The target was COMM domain-containing protein 4, from Reduviidae.

Target sequence: MKFRFCGGGDCPDWLLMQINTLSALSVEHFQELCEAVAQSILGTDLDYARMREIAKEASLDISEMKACLSGLNYTLKSGTRYGVAADELGAELQQLGLKSRHAARLTAVYSERRDALTAAAAGNLLRLAQPIKMNVSSTNTGVSMDFEVKDYSDQIKQTKFNMTKEQALLLLADLKTVQGKMKILTPE

Starting minibinder sequence: SRSFDLFRSAFLKVIKLISEGKGTGPALSNVVDEAKAANPDDEQLQGMLEFLQIPVDLYAAVASEDPKYDKKDYLRRYSKIVDLVEKAALNA

This is the structural model for those sequences.
């Protein structure tokens, strides 16, 4: 079955599982998660203490709560990305098993914040026009990557990960493949 | 590691979409977002996927034909990142 918010494709299996868990939340907790995630997309950090409190009250472990938040984040971003109307998004989520009261709460949050979410998506592309502050260093065990990205609200997000030398060489090859393809499309 | 393997799998999907000429900015961003959402507890992978957004954004700018994007500047900035990675990888 094809869904507009999935880009005209099938719903991923992991999202189907999260919709079932999300439907088990009280409508009030569900609305609170929808609002928190929408605000997080717009640059306001999640209140993790509150998220842990909701998880405890709903008998979800931390991993299950993270998965629910990730599912909501994907849903709101994908609905925005593909220009899905609020009533269509709600109808598609109900087809996937979300309860009607939960869908009404999500569509209210999505509808209220639709313009801001659209601007945030466009702003991310515009932010790439600025230099990315990045440190890439050799270590005894490989390569360390440490970089900053500004979000929609100009808040800085620090990101770090590590690779072996072999992994860094694979990454380098893939980066060069993209570079070559983009050079063809961007004549000197 | 499993985190790097998942990251590279996502990167190869991005490259495939670019190569087939069917990739759009939204479609490539969905590859990143889907991988993040499917693996919420893997912090190394989350960081790697934030990095993958850089080539995705480059393609979105280059392929969009929107005159507000300075394609040459995006490519120059991306190339500097490639050089940083190359220097570190060869010296590791």
């Amino acid at each position: 079955m094809k869904f507009r918010f999935c880009g005209g494709g099938d719903c991923p299996d992991w999202l189907l599982m999260q919709i079932n868990t999300l439907s088990a939340l009280s409508v009030e907790h569900f609305q609170e998660l929808c609002e928190a995630v929408a605000q997080s997309i717009l640059g306001t950090d999640l209140d993790y203490a509150r998220m842990r409190e909701i998880a405890k009250e709903a008998s979800l472990d931390i991993s299950e709560m993270k998965a629910c938040l990730s599912g909501l984040n994907y849903t709101l971003k994908s609905g925005t990305r593909y220009g899905v109307a609020a009533d269509e998004l709600g109808a598609e989520l109900q087809q996937l098993g979300l309860k009607s009261r939960h869908a009404a709460r999500l569509t209210a949050v999505y509808s209220e914040r639709r313009d801001a979410l659209t601007a945030a998506a466009a702003g991310n592309l515009l932010r790439l026009a600025q230099p990315i502050k990045m440190n890439v260093s050799s270590t005894n065990t490989g390569v360390s990557m440490d970089f900053e990205v500004k979000d929609y609200s100009d808040q800085i997000k620090q990101t770090k990960f590590n690779m072996t030398k072999e992994q860094a060489l694979l990454l380098l090859a893939d980066l060069k493949t993209v570079q070559g393809k983009m050079k063809i499309l961007t004549p000197e | 590691s499993r985190s790097f393997d998942l990251f590279r799998s996502a990167f190869l999907k991005v490259i495939k979409l670019i190569s087939e000429g069917k990739g759009t900015g939204p479609a490539l961003s969905n590859v990143v977002d889907e991988a993040k959402a499917a693996n919420p507890d893997d912090e190394q992978l989350q960081g790697m996927l934030e990095f993958l957004q850089i080539p995705v954004d480059l393609y979105a700018a280059v392929a969009s034909e929107d005159p507000k994007y300075d394609k040459k500047d995006y490519l120059r900035r991306y190339s500097k990142i490639v050089d940083l990675v190359e220097k570190a990888a060869l010296n590791a």

Every structure and binding outcome described here was computed, not measured.

The first design introduced Ser19Asp/Phe51Leu/Asn91Asp into the starting binder, the initial baseline. Ser19 had hydrogen-bonded to target Lys181, Phe51 lay in a hydrophobic patch around target Phe147, and Asn91 grazed target Ser138. With these mutations, binding was predicted to persist about unchanged, so they were not kept. Asp19 formed a salt bridge with Lys181, while the smaller Leu51 lost target Met134 and Leu175, changes that may have offset each other.

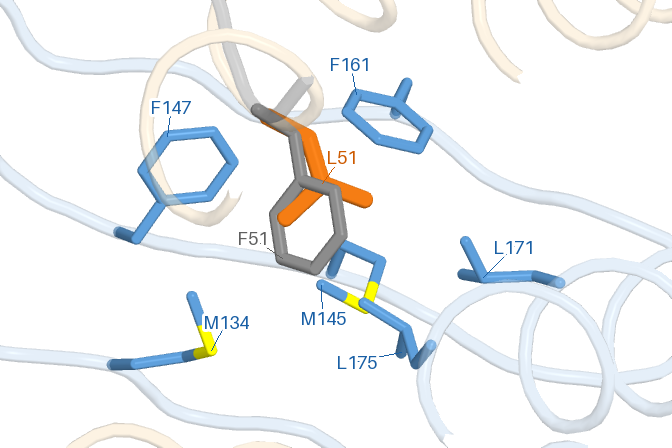
Phe51Leu is shown with the old side chain gray, the new one orange, and target residues including Met134, Phe147 and Leu175 blue. Throughout, dashed lines are the polar contacts of just the one model drawn; the text follows the consensus of the predictions, so the two can differ.

Ala38Glu/Ala88Asp put acids in place of alanines touching target Trp14 and the strands around target Val136, respectively. This variant was expected to bind about equally well, and the baseline stood. Glu38 stayed against Trp14, and Asp88 lost target Val143 but kept a backbone hydrogen bond to target Ser138, suggesting that both sites tolerated charge.

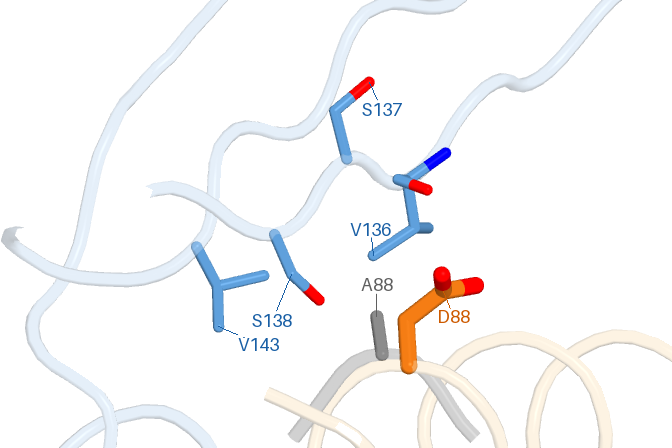
Ala88Asp is shown with target Val136, Ser137, Ser138 and Val143.

Ser79Glu/Leu84Ile altered binder helix 4, where Ser79 had hydrogen-bonded to target Gln179 and Leu84 touched target Val136. The prediction placed it level with the baseline, which was retained. Glu79 traded the hydrogen bond for a salt bridge with target Lys183, apparently an even exchange, and Ile84 still touched Val136.

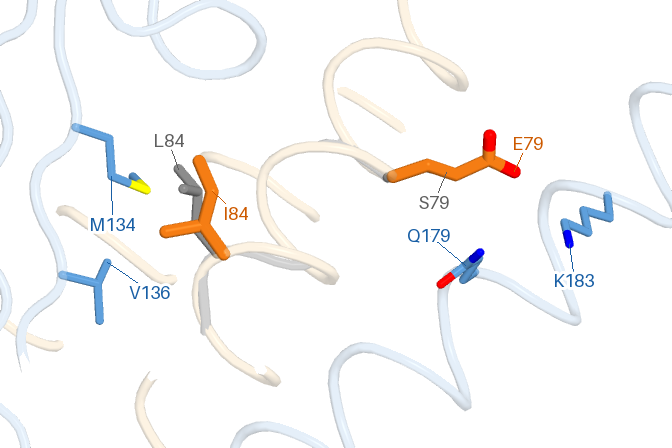
Ser79Glu/Leu84Ile is shown with target Met134, Val136, Gln179 and Lys183.

In Glu34Val/Tyr78Trp/Leu90Tyr, the old glutamate had touched target Trp14, the tyrosine lay along target Leu175, Val178 and Gln179, and the leucine grazed target Leu169. I read the prediction as a non-event for binding, and nothing was carried forward. Val34 moved to target Tyr74, Trp78 added target Met182, and Tyr90 settled against Leu169. Polar contacts lost elsewhere may have cancelled the extra packing.

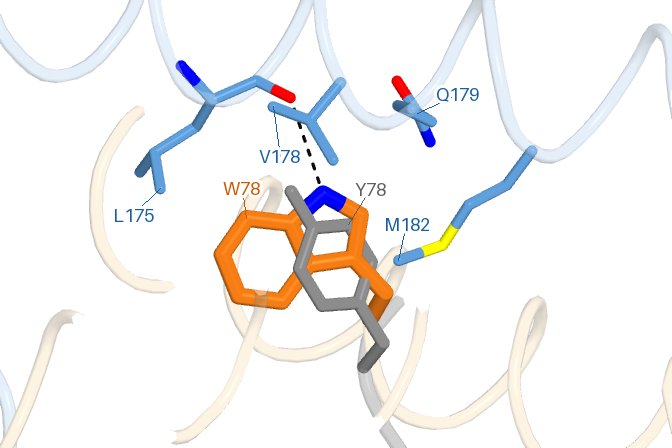
Tyr78Trp is shown with target Leu175, Val178, Gln179 and Met182.

Lys72Glu/Leu75Gly/Leu84Val replaced a lysine skimming the target's C-terminal tail, a leucine against target Met182, Lys183 and Thr186, and a leucine against target Val136. This binder was modelled to engage about as tightly as the baseline, which stayed. Val84 kept its contact, while Glu72 and Gly75 largely let go. The contacts did not explain why this cost so little.

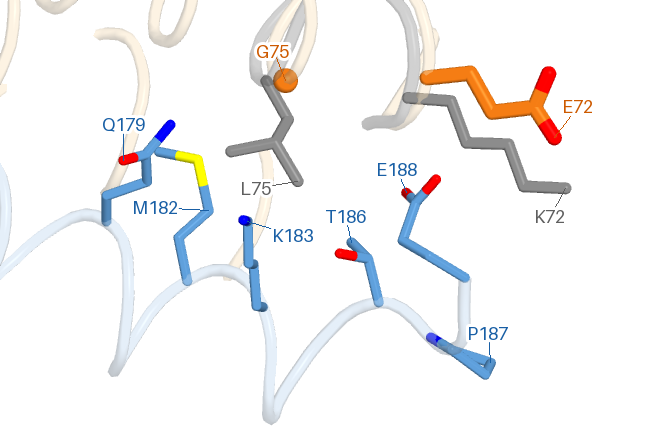
Lys72Glu/Leu75Gly is shown with target residues including Met182, Lys183, Thr186 and Glu188.

Val85Ser/Ala89Phe changed successive turns of binder helix 4, where Val85 had touched target Leu172 and Leu175, and Ala89 target Ala168 and Leu169. The pair amounted to a predicted upgrade and became the baseline. Ser85 made little contact, but Phe89 reached target Val136, Val143, Met145, Met163, Ala168, Leu171 and Leu172. The ring likely filled a hydrophobic pocket between the target's strands and helix, perhaps with serine making room, though neither mutation was tested alone.

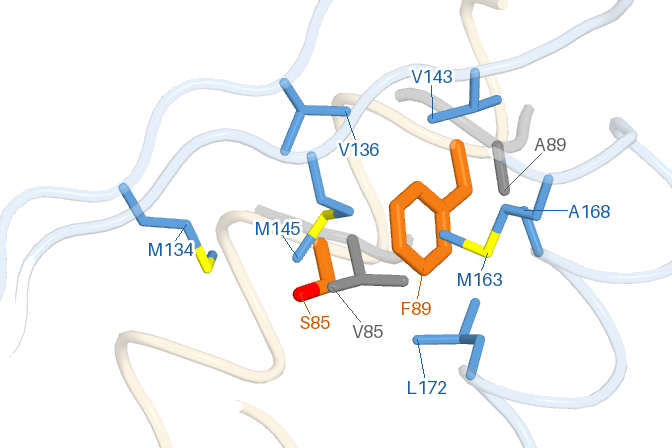
Val85Ser/Ala89Phe is shown with target residues including Val136, Val143, Met145, Met163 and Leu172.

Asn30Asp/Ala37Asp altered binder helix 2, where Asn30 had hydrogen-bonded to target Tyr74 and Ala37 nestled against target Trp14, Ser70 and Tyr74. With both applied, binding was expected to weaken, and they were dropped. Asp30 swapped its hydrogen bond for a salt bridge with target Arg81, and Asp37 bonded to target Asn73. Stripping water from the carboxylates may have cost more than the new bonds repaid.

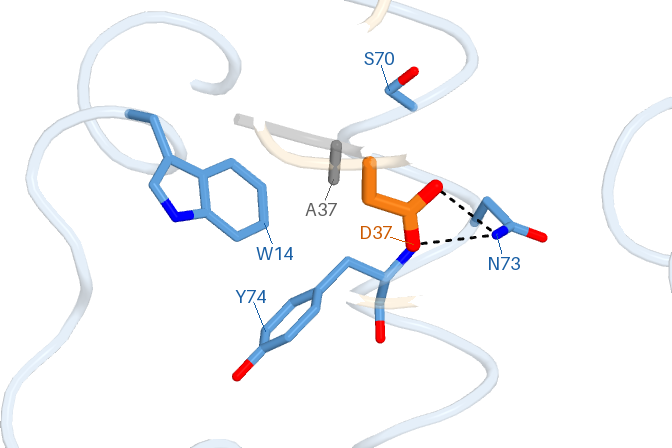
Ala37Asp is shown with target Trp14, Ser70, Asn73 and Tyr74.

Gly47Asn/Phe51Leu/Asp57Asn changed binder helix 3. Gly47 had only skimmed the target's strands, Phe51 sat in the hydrophobic patch, and Asp57 paired with target Arg127. The variant was predicted to bind better, and it became the baseline. Asn47 hydrogen-bonded to the backbone of target Lys160, Asn57 did likewise with target Asn124 and Arg127, and Leu51 kept its predecessor's contacts except target Leu175. Since Phe51Leu had appeared in a neutral design earlier, the gain may have come from the amides, or from leucine fitting better once binder Phe89 was present.

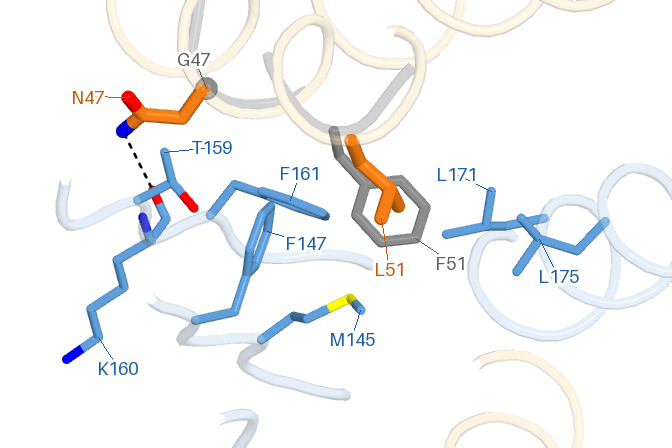
Gly47Asn/Phe51Leu is shown with target residues including Phe147, Thr159, Lys160 and Phe161.

Phe11Ile/Asn47Tyr replaced a helix 1 ring lying on target Leu171, Asp174 and Leu175, and the asparagine bonded to target Lys160. The computation placed it below the baseline, so it was discarded. Ile11 retained only Asp174, and Tyr47 only target Thr159. Losing both hydrophobic cover and a backbone hydrogen bond plausibly explained the decline.

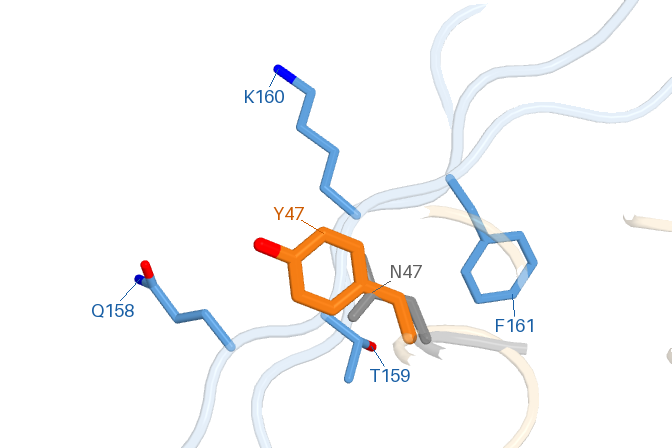
Asn47Tyr is shown with target Gln158, Thr159, Lys160 and Phe161.

In Ser1Tyr/Ala37Phe/Leu51Phe, the serine had grazed target Gln167, the alanine touched target Trp14 and Tyr74, and the leucine occupied the hydrophobic patch. As I saw it, this was a large predicted loss, and the baseline stood. Tyr1 found no lasting partner, Phe37 spread to target Asn73 and Lys77 but lost backbone hydrogen bonds to target Gln18 and Ser70, and Phe51 regained target Leu175. Either phenylalanine may have been too bulky.

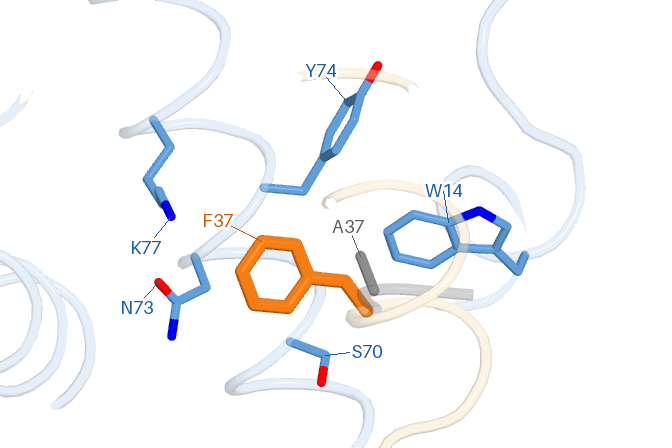
Ala37Phe is shown with target Trp14, Ser70, Asn73, Tyr74 and Lys77.

Lys36Met/Ala38Lys/Leu90Arg changed a lysine brushing target Ser70, an alanine on target Trp14, and a leucine brushing target Lys165 and Leu169. This binder was predicted to engage less tightly than the baseline and was set aside. Met36 made no stable contact, and Lys38 stayed on Trp14. Arg90 gained a backbone hydrogen bond to Lys165 but lay near target Lys176, suggesting charge repulsion.

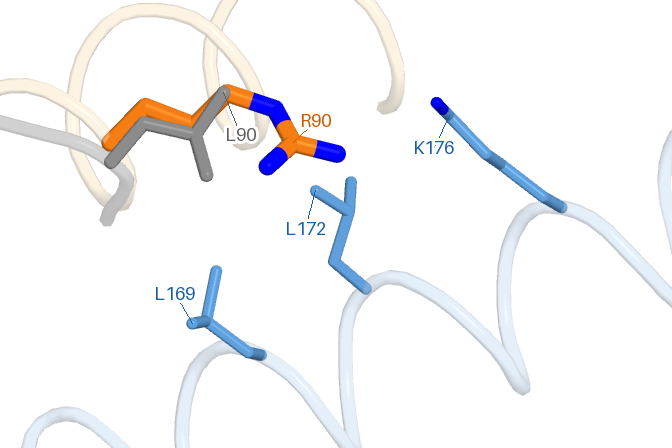
Leu90Arg is shown with target Leu169, Leu172 and Lys176.

Leu51Phe/Ser85Val restored two starting residues. Leu51 had touched target Met145, Phe147, Phe161 and Leu171, while Ser85 only brushed the target nearby. The reversal counted as a large computed downgrade and was not kept. Both larger side chains made more contacts, but both met target Met145, as binder Phe89 did in the baseline. The three probably crowded one another.

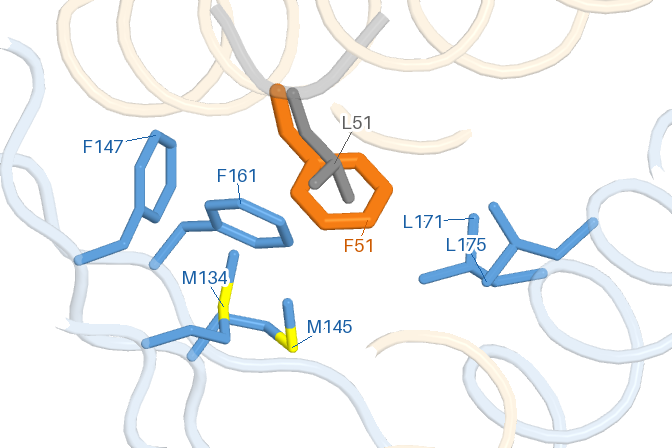
Leu51Phe is shown with target residues including Met145, Phe147, Phe161 and Leu175.

In Phe11Asn/Pro26Glu/Asn30Gln, the phenylalanine had covered target Leu171 and Leu175, the proline touched target Arg81 and Leu125, and the asparagine bonded to target Tyr74 and Arg81. With these applied, binding was predicted to weaken, so the baseline remained. Asn11 bonded to target Asp174 but left both leucines, Glu26 lost Leu125 and a backbone bond to Arg81, and Gln30 added a bond to target Ser78. The new hydrogen bonds seemingly could not replace the lost packing.

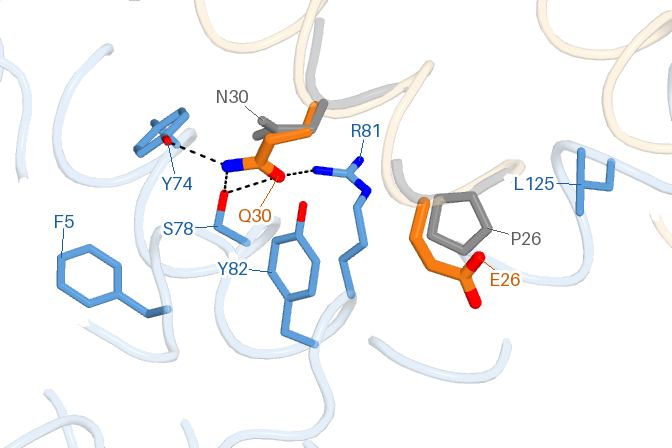
Pro26Glu/Asn30Gln is shown with target residues including Tyr74, Ser78, Arg81 and Leu125.

Glu34Leu/Leu75Val changed the glutamate on target Trp14 and the leucine on target Met182, Lys183 and Thr186. The variant was predicted to bind worse and was dropped. Leu34 added target Tyr74, while Val75 lost Met182. Because earlier designs with Val34 or Gly75 had been neutral, these contacts offered no clear explanation.

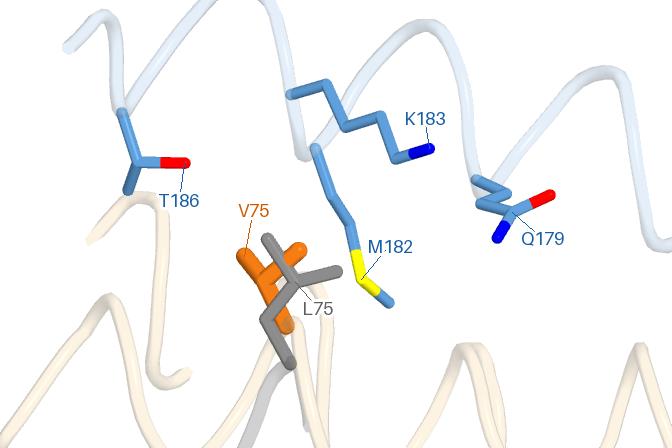
Leu75Val is shown with target Gln179, Met182, Lys183 and Thr186.

Phe4Ile/Phe89Leu replaced one ring lying on target Met163, Gln167 and Leu170 and another filling the target's pocket. The prediction put it below the baseline, which was kept. Ile4 lost Leu170, and Leu89 reached only target Val136, Ala168 and Leu172. The smaller side chains likely left hydrophobic surface uncovered.

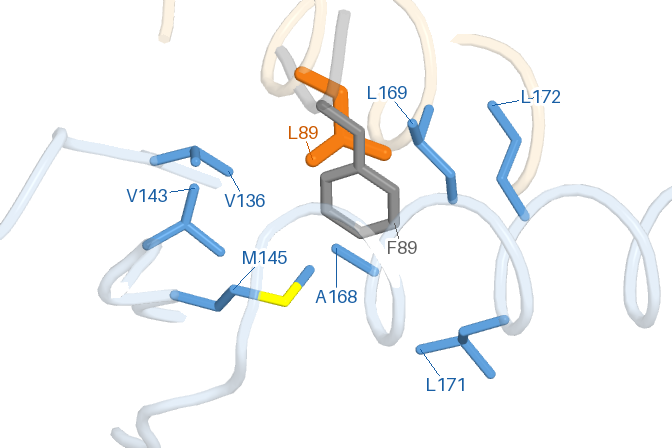
Phe89Leu is shown with target residues including Val136, Val143, Met145 and Leu172.

In Gly25Phe/Asn30Asp/Phe89Val, the glycine had grazed target Leu125, the asparagine bonded to target Tyr74 and Arg81, and the phenylalanine filled the pocket. This binder was modelled to engage far less tightly than the baseline and was discarded. Phe25 rested on target Leu125 and Leu128, and Asp30 paired with Arg81, but Val89 touched only target Ala168 and Leu169. The emptied pocket was a likely cause, though Asp30 had also appeared in an earlier predicted loss.

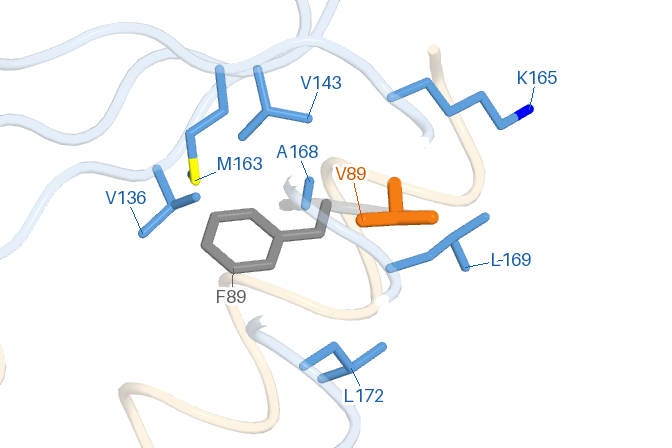
Phe89Val is shown with target residues including Val143, Met163, Ala168 and Leu169.

The best design overall carried Gly47Asn/Phe51Leu/Asp57Asn/Val85Ser/Ala89Phe and was predicted to bind far better than the start.

Final sequence: SRSFDLFRSAFLKVIKLISEGKGTGPALSNVVDEAKAANPDDEQLQNMLELLQIPVNLYAAVASEDPKYDKKDYLRRYSKIVDLSEKAFLNA

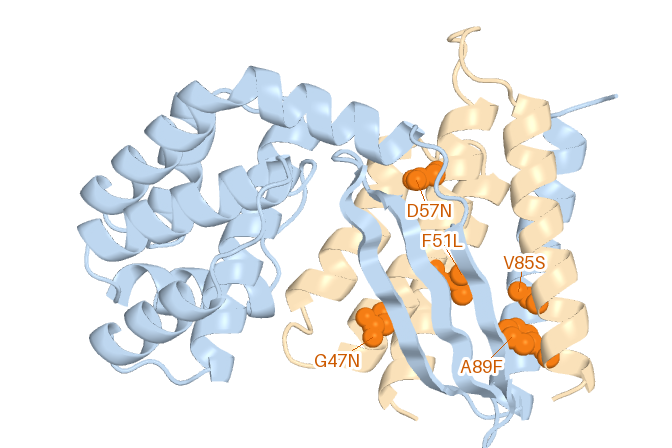
The final complex is shown with the target pale blue, the binder pale orange, and side chains that differ from the start as orange spheres.

The predictions favored an aromatic ring at binder position 89, filling the pocket lined by target Val143, Met145, Met163 and Leu171, with the binder's smaller Leu51 and Ser85 alongside. They also favored neutral amides at binder positions 47 and 57 to hydrogen-bond with the target's backbone. Among unchanged binder residues, Phe4 and Phe11 covered the target's C-terminal helix, while Pro26, Asn30 and the small Ala37 fitted the surface around target Arg81, Tyr74 and Trp14.

Because mutations came in groups, each of these preferences remained an inference. Most designs predicted to bind worse had shrunk the binder's rings at 4, 11 or 89, enlarged 51 and 85 beside Phe89, put bulk or negative charge at 37, or placed a positive charge near target Lys176. Extra contacts alone were no guarantee of a predicted gain.